Designing a minibinder for ribosomal RNA small subunit methyltransferase D

How does a small protein grip a surface where greasy side chains sit among charges of both signs? Covering the first kind is usually favorable, but covering a charge strips away its water, and something has to compensate. That is our problem on ribosomal RNA small subunit methyltransferase D from Pseudomonadota.

Here is the target: MRTKDQGTIRIIGGKWRGRQIKVLPHIGVRPTPSRVRETVFNWLIGHLIDAQCLDLFAGSGALGFEALSRGAKKVTFVDAQTPIVKNLNDTALRLEAHRECEIILSDGLRYLRHLPSNQQPLDIIFLDPPFATDLLSKCLSLLACHPLVSENTLLYIETDKPILPEKLPSGWQLLKQKVAGEVAYHLVQGANP

And here is our starting minibinder, 63 residues long: DPSRVRVVLVTPDGDVREAPPDVNADDVPDDEGILAFVWNGNVDASILTDEQREKVREFLAEQ

A model of the two together, with the target as the first chain:
Amino acid sequence: MRTKDQGTIRIIGGKWRGRQIKVLPHIGVRPTPSRVRETVFNWLIGHLIDAQCLDLFAGSGALGFEALSRGAKKVTFVDAQTPIVKNLNDTALRLEAHRECEIILSDGLRYLRHLPSNQQPLDIIFLDPPFATDLLSKCLSLLACHPLVSENTLLYIETDKPILPEKLPSGWQLLKQKVAGEVAYHLVQGANP
Amino acid sequence: DPSRVRVVLVTPDGDVREAPPDVNADDVPDDEGILAFVWNGNVDASILTDEQREKVREFLAEQ
């Protein structure tokens, strides 16, 4: 049964609790461990109903689909790889969730640079870029002045090393930080540009 | 077919072309255009301008 291999993860809570999401093998996608996702969504209690969300390095979509399962209104999934974007689309089809999903084939930095200037701030942004790259620091620099971020925006950030609060953009506030194995994960509050 | 997806390239000049089905975003230089993922005729992608969406719709209607 395909659900027993490393190729799937389970939605933890909400309307799709127990549903499985396919994870493509062998393309460098590292899904957030189940216990990390459980902690993250406990941190997000009270913030998910009707939320507008962005999963900027979506991968399997584990974070974005969990947010939808728990009552988010819409998630935009961004990933640079066509097989990943196709898998996100297949998952959205299986969950009958296309009305709540926007799926974009783009590099995350290019996505942020190309958005029209008349954007409304988001409620939640998930930032889980590939480790061993400078993508996160570049994304934070773009987001520091970006119309998608306000003082009401929460950012979830995964890294291989804990973020020092002084490395965050000015006015952003580190609310939660934990380490599990080789992953550090954070909840951060944005600021008005 | 609701599982049917297409990837198109929207050039800065407003041309629209079918992209290879296995193209990645990193394969397309910034100055060549924007890739748009089209599912079931849906072209309301937020990364495109209204003008670009209309060009994509025209391209799809000719197919």
């Amino acid at each position: 049964m395909r659900t027993k291999d490393q190729g799937t993860i389970r939605i933890i809570g909400g309307k799709w609790r127990g549903r499985q999401i396919k994870v493509l093998p062998h393309i460098g996608v590292r899904p957030t461990p189940s216990r990390v996702r459980e902690t993250v969504f406990n941190w997000l209690i009270g913030h998910l109903i009707d939320a507008q969300c962005l999963d900027l390095f979506a991968g399997s979509g584990a974070l974005g689909f969990e947010a939808l399962s728990r009552g988010a209104k819409k998630v935009t999934f961004v990933d640079a790889q066509t097989p990943i974007v196709k898998n996100l689309n297949d998952t959205a089809l299986r969950l009958e969730a296309h009305r709540e999903c926007e799926i974009i084939l783009s590099d995350g930095l290019r996505y942020l640079r190309h958005l029209p200037s008349n954007q409304q701030p988001l409620d939640i942004i998930f930032l889980d870029p590939p480790f061993a790259t400078d993508l996160l620091s570049k994304c934070l620099s773009l987001l520091a002045c970006h119309p998608l971020v306000s003082e009401n925006t929460l950012l979830y950030i995964e890294t291989d090393k804990p973020i020092l609060p002084e490395k965050l953009p000015s006015g952003w506030q580190l609310l939660k930080q934990k380490v599990a194995g080789e992953v550090a994960y954070h909840l951060v509050q944005g600021a008005n540009p | 077919d609701p599982s049917r997806v297409r990837v198109v390239l929207v050039t800065p000049d407003g041309d629209v072309r079918e992209a290879p089905p296995d193209v990645n975003a990193d394969d397309v230089p910034d100055d060549e255009g924007i890739l748009a993922f089209v599912w079931n005729g849906n072209v309301d992608a937020s990364i495109l301008t209204d003008e670009q969406r209309e060009k994509v719709r025209e391209f799809l209607a000719e197919q």

Every structure and outcome we discuss is a computed prediction, not a laboratory measurement.

At the outset, the binder's strand residues V5, V7, L35, F37 and W39 lie against a target helix and strand. A binder loop, V23 to D30, reaches from target T82 to R113, while binder S46 and I47 meet target E102, I104 and Y111. We compare each variant with the baseline, the best design so far.

1. After V5I, F37Y and S46A, the binder is predicted to hold the target far more loosely than the baseline does. Originally, V5 rests on target K86, F37 on V85, N89 and I103, and S46 hydrogen-bonds to E102. The variant cannot be placed reliably, so we can neither read new contacts nor blame one edit. We keep the starting design.

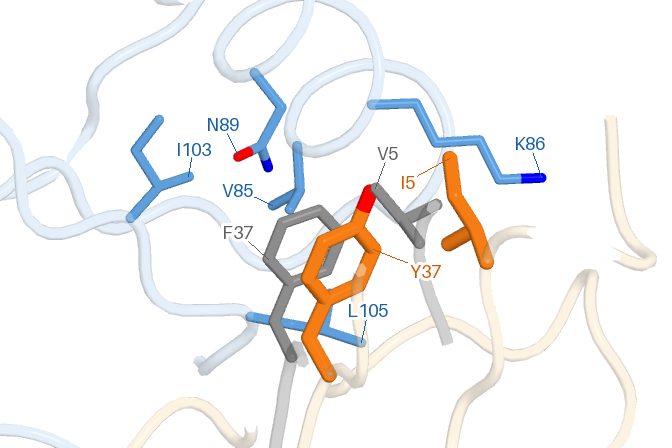
F37Y and V5I near target V85, K86, N89 and I103, with old side chains gray, new ones orange and target residues blue. Dashes in these pictures mark polar contacts in a single prediction; some don't hold up in repeat predictions, and the text doesn't count them.

2. If D30E is engineered into the loop, the target is expected to find the binder a tighter partner. D30 forms salt bridges with target R110 and R113. E30 keeps the R113 bridge, lies against R110 and H114, and hydrogen-bonds to H114, which binder I34 now also touches. The extra methylene probably supplies useful reach. We carry D30E forward.

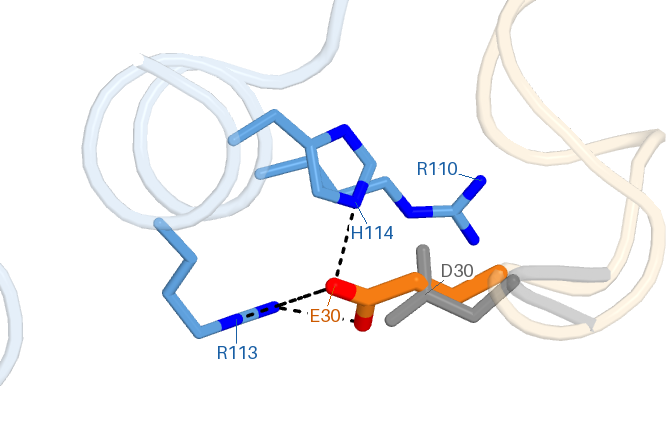
D30E with target R110, R113 and H114.

3. Carrying W39H, D44I and A45G, the binder forms a weaker modelled interaction than the baseline. H39 loses tryptophan's contacts with target N89 and L93, and I44 leaves target E102, although G45 gains a backbone hydrogen bond to target L105. Lost aromatic packing may matter, but the edits are entangled, and we keep none.

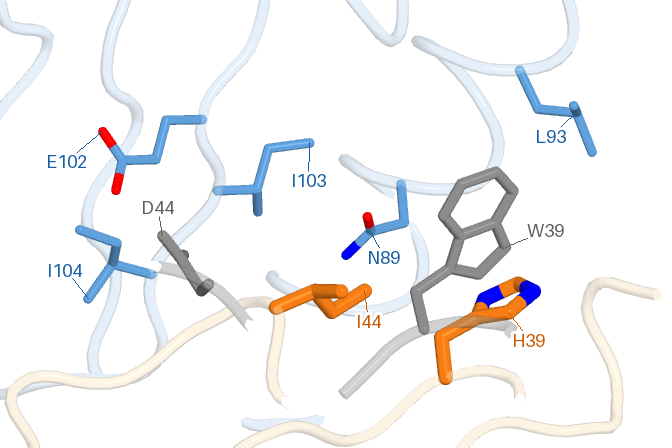
D44I and W39H with target N89, L93, E102 and I103.

4. Now D44I alone: relative to the baseline, predicted binding deteriorates. In its loop, D44 lies against target E102 despite their like charges, whereas I44 only grazes N89 and I103. Other contacts shift too, with binder V7 leaving target L105. Apparently the rearrangement costs more than relieving the repulsion saves. D44 stays.

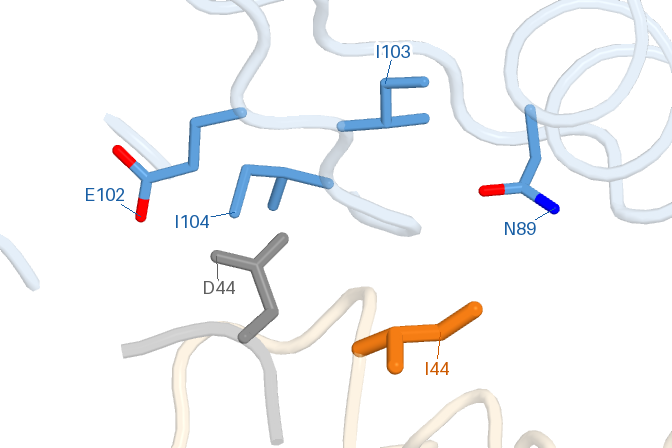
D44I with target N89, E102, I103 and I104.

5. For this binder, V5S helps predicted binding. Valine in the first strand rests against target K86, and serine scarcely reaches it. A small polar group may suit a lysine neighbor, but the contacts don't explain the gain. V5S joins the baseline.

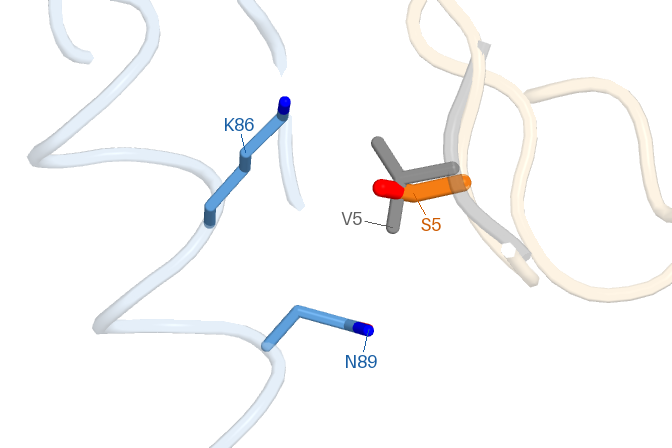
V5S with target K86 and N89.

6. Next we assess E30Q with S46F, and computed binding is far weaker than the baseline's. No dependable bound arrangement emerges. Glutamine removes the charge that pairs with target R113, and phenylalanine puts a bulky ring where a hydroxyl bonds to target E102. Either could be responsible, and we discard both.

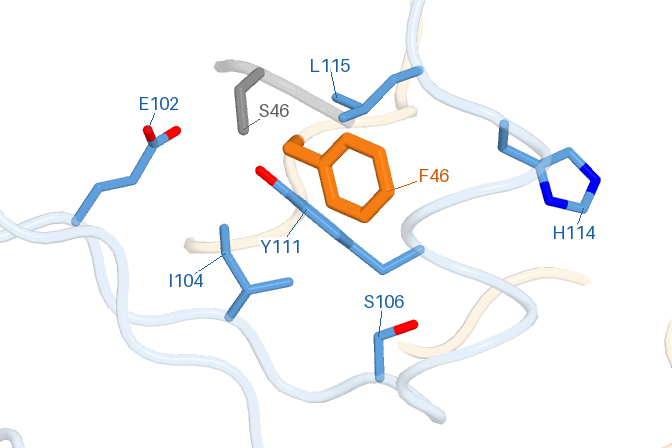
S46F with target E102, I104, Y111 and H114.

7. After N24H, V28W and E30Y, the predicted hold is far looser than the baseline's. The old loop meets target Q81 and T82 through N24, R110 through V28's backbone, and R113 and H114 through E30. Three rings might crowd it, and a charge disappears, but the new placement is too uncertain to tell. The baseline stands.

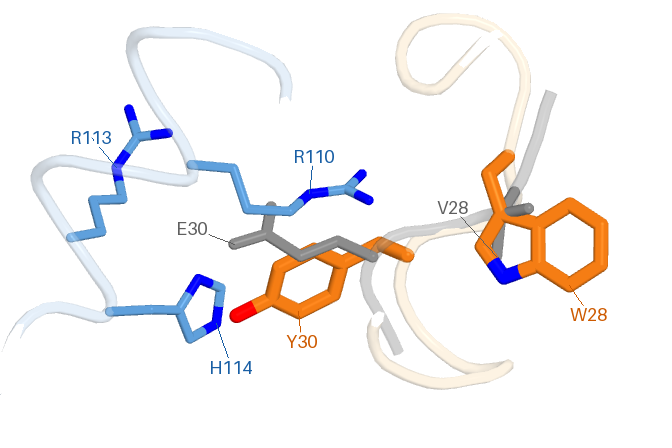
E30Y and V28W with target R110, R113 and H114.

8. If we introduce S46A and I47V, the target is predicted to find a looser partner. A46 keeps the backbone hydrogen bond to target E102 but loses the side-chain one. V47 keeps target Y111 and picks up L115, while giving up I104 and H114. Either trimming could plausibly hurt, and neither is kept.

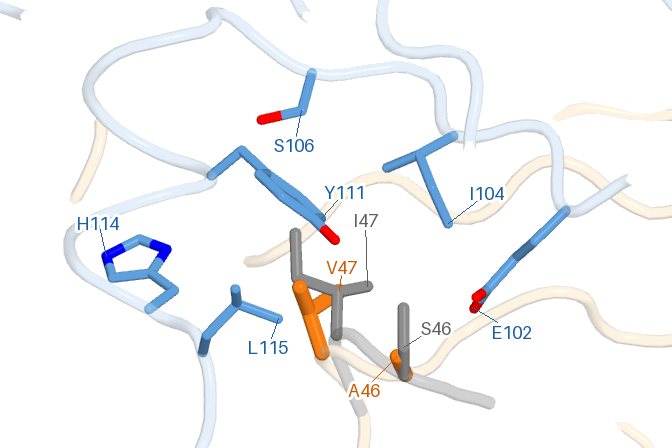
I47V and S46A with target E102, I104, Y111, H114 and L115.

9. Carrying D26S, the binder forms a modelled interaction that roughly matches the baseline's. The loop sheds a negative charge near target D107, and binder A25 settles against that residue, but serine makes no lasting contact. Removing this repulsion seems insufficient alone, and the baseline is unchanged.

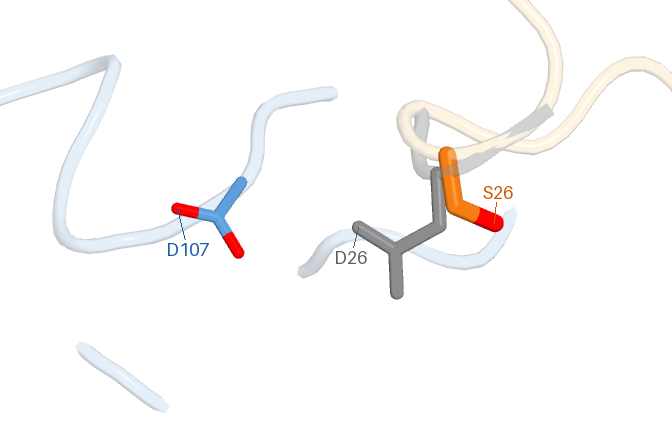
D26S with target D107.

10. On to P21K: relative to the baseline, predicted binding stays about the same. This loop proline only brushes target T82 and K86, and lysine finds no stable partner, so there is probably little at stake. P21 remains.

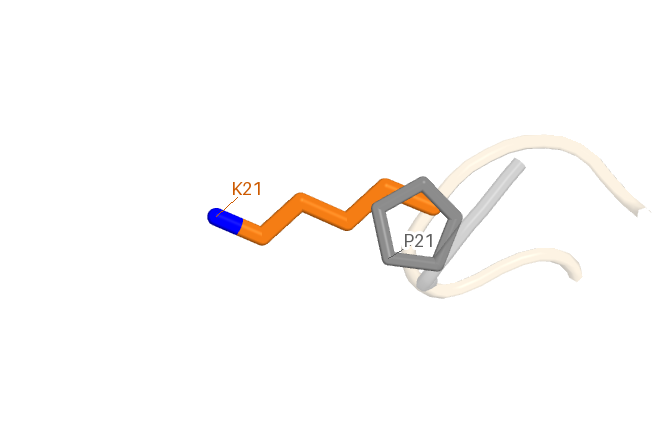
P21K, with no target residue close enough to be drawn.

11. For this binder, combining R6V, D26S and D50P helps computed binding. Position 6, in the first strand, and position 50, in the helix, make no steady target contact before or after. S26 removes the charge beside target D107 and lightly touches A80, D107 and R110. Binder V23 gains a backbone-to-backbone hydrogen bond with target T82, while binder N24 releases Q81 and T82. Since D26S alone is neutral, the other edits may contribute by shaping the fold. We adopt all three.

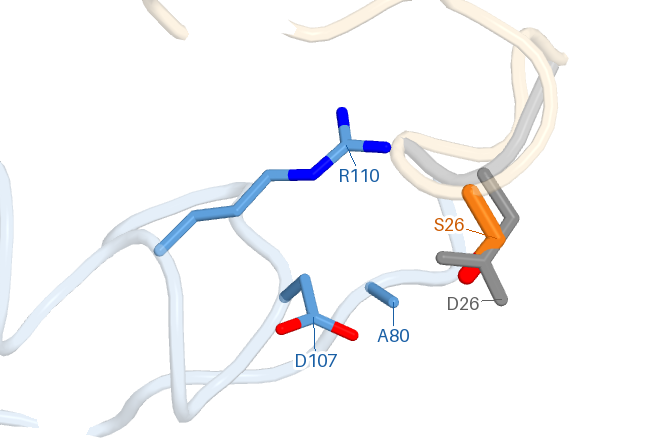
D26S with target A80, D107 and R110.

12. The variant under assessment now is A25I, and its predicted binding is weaker than the baseline's. Isoleucine adds packing against target R110, but alanine's backbone hydrogen bond to A80 disappears, as does binder V23's new bond to T82. The branched side chain probably pushes the loop away. We keep A25.

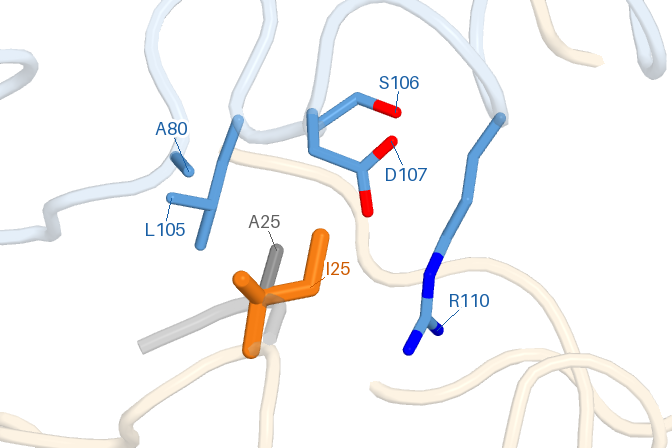
A25I with target A80, S106 and R110.

13. After V28T, the binder is expected to hold on about as tightly as the baseline does. Both residues hydrogen-bond to target R110 through the loop backbone, which presumably explains why a side chain of similar shape changes little. V28 stays.

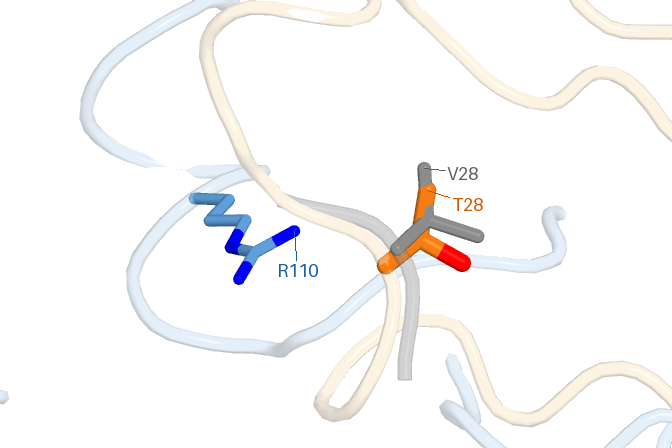
V28T with target R110.

14. If A45N and I47L go in, the target is predicted to find a tighter partner. Position 45 only skims target E102 and I104 either way. In this baseline, I47 contacts target I104 and Y111, and leucine extends that to H114 and L115. The broader packing is a plausible explanation, though neither edit is tested alone. Both are carried forward.

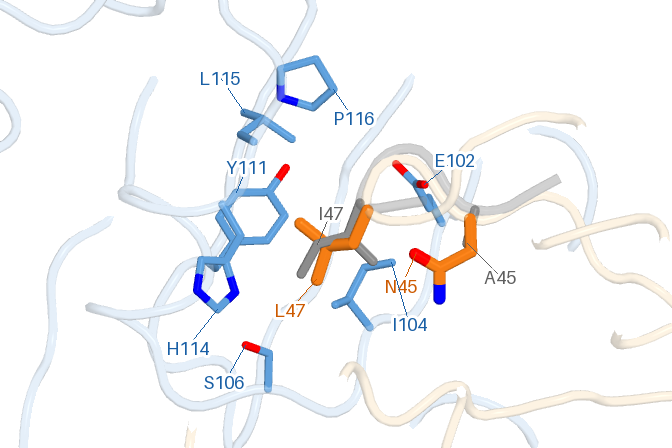
I47L and A45N with target E102, I104, Y111, H114 and L115.

15. Carrying D22L, A25S and L47A, the binder forms a weaker computed interaction than the baseline. Loop position 22 remains marginal. S25 adds a hydrogen bond to target D107's backbone, but binder S26 loses its bond to D107, and V23 loses one to T82. A47 retains only target Y111. Lost packing may contribute, but we cannot separate the causes, and we keep none of these edits.

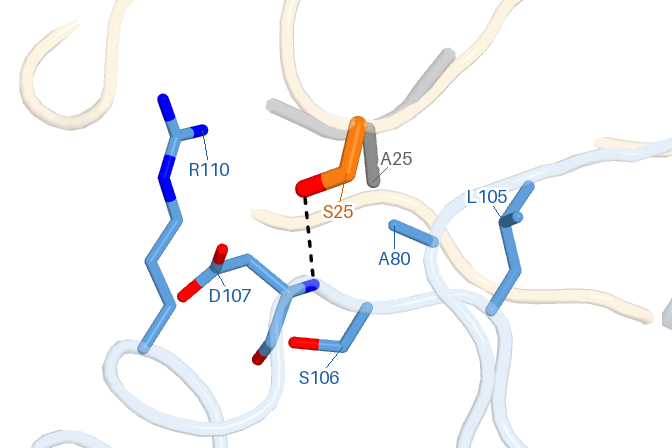
A25S with target A80, S106, D107 and R110.

The best design is therefore variant 14, carrying V5S, R6V, D26S, D30E, A45N, I47L and D50P. It is predicted to bind far better than the start, with a confidently modelled interface.

Here is its sequence: DPSRSVVVLVTPDGDVREAPPDVNASDVPEDEGILAFVWNGNVDNSLLTPEQREKVREFLAEQ

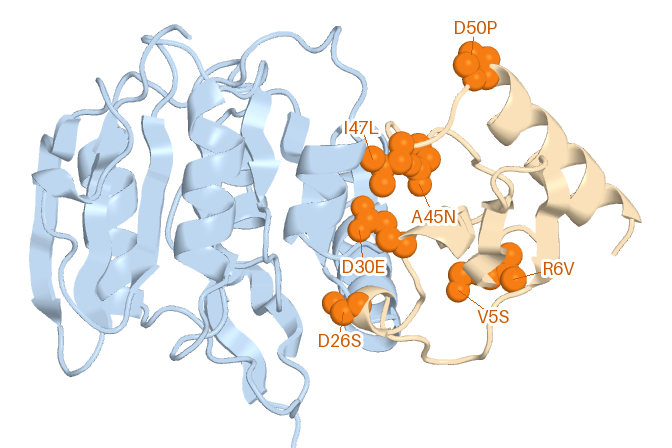
The final complex, with the target pale blue, the binder pale orange and side chains that differ from the start as orange spheres.

So what does this target want? The predictions favor a close-fitting binder loop, with V23, A25, S26 and V28 offering backbone hydrogen bonds to target A80, T82 and R110. Position 25 does better small, and position 30 with a glutamate long enough to engage both target R113 and H114.

The favored design also covers target L105 with binder V7 and L35, and lays aromatic F37 and W39 along the target helix around N89. It offers a hydroxyl at binder position 46 to target E102, and a leucine at 47 to target I104, Y111, H114 and L115. At binder position 5, serine is preferred to valine.

The predictions argue against isoleucine at binder positions 25 and 44. Less certainly, because those edits come in groups, they discourage bulky rings in the contact loops, losing the charge at 30 and shrinking 47. And neighboring like charges are not automatically worth removing: neither single edit that does so improves predicted binding.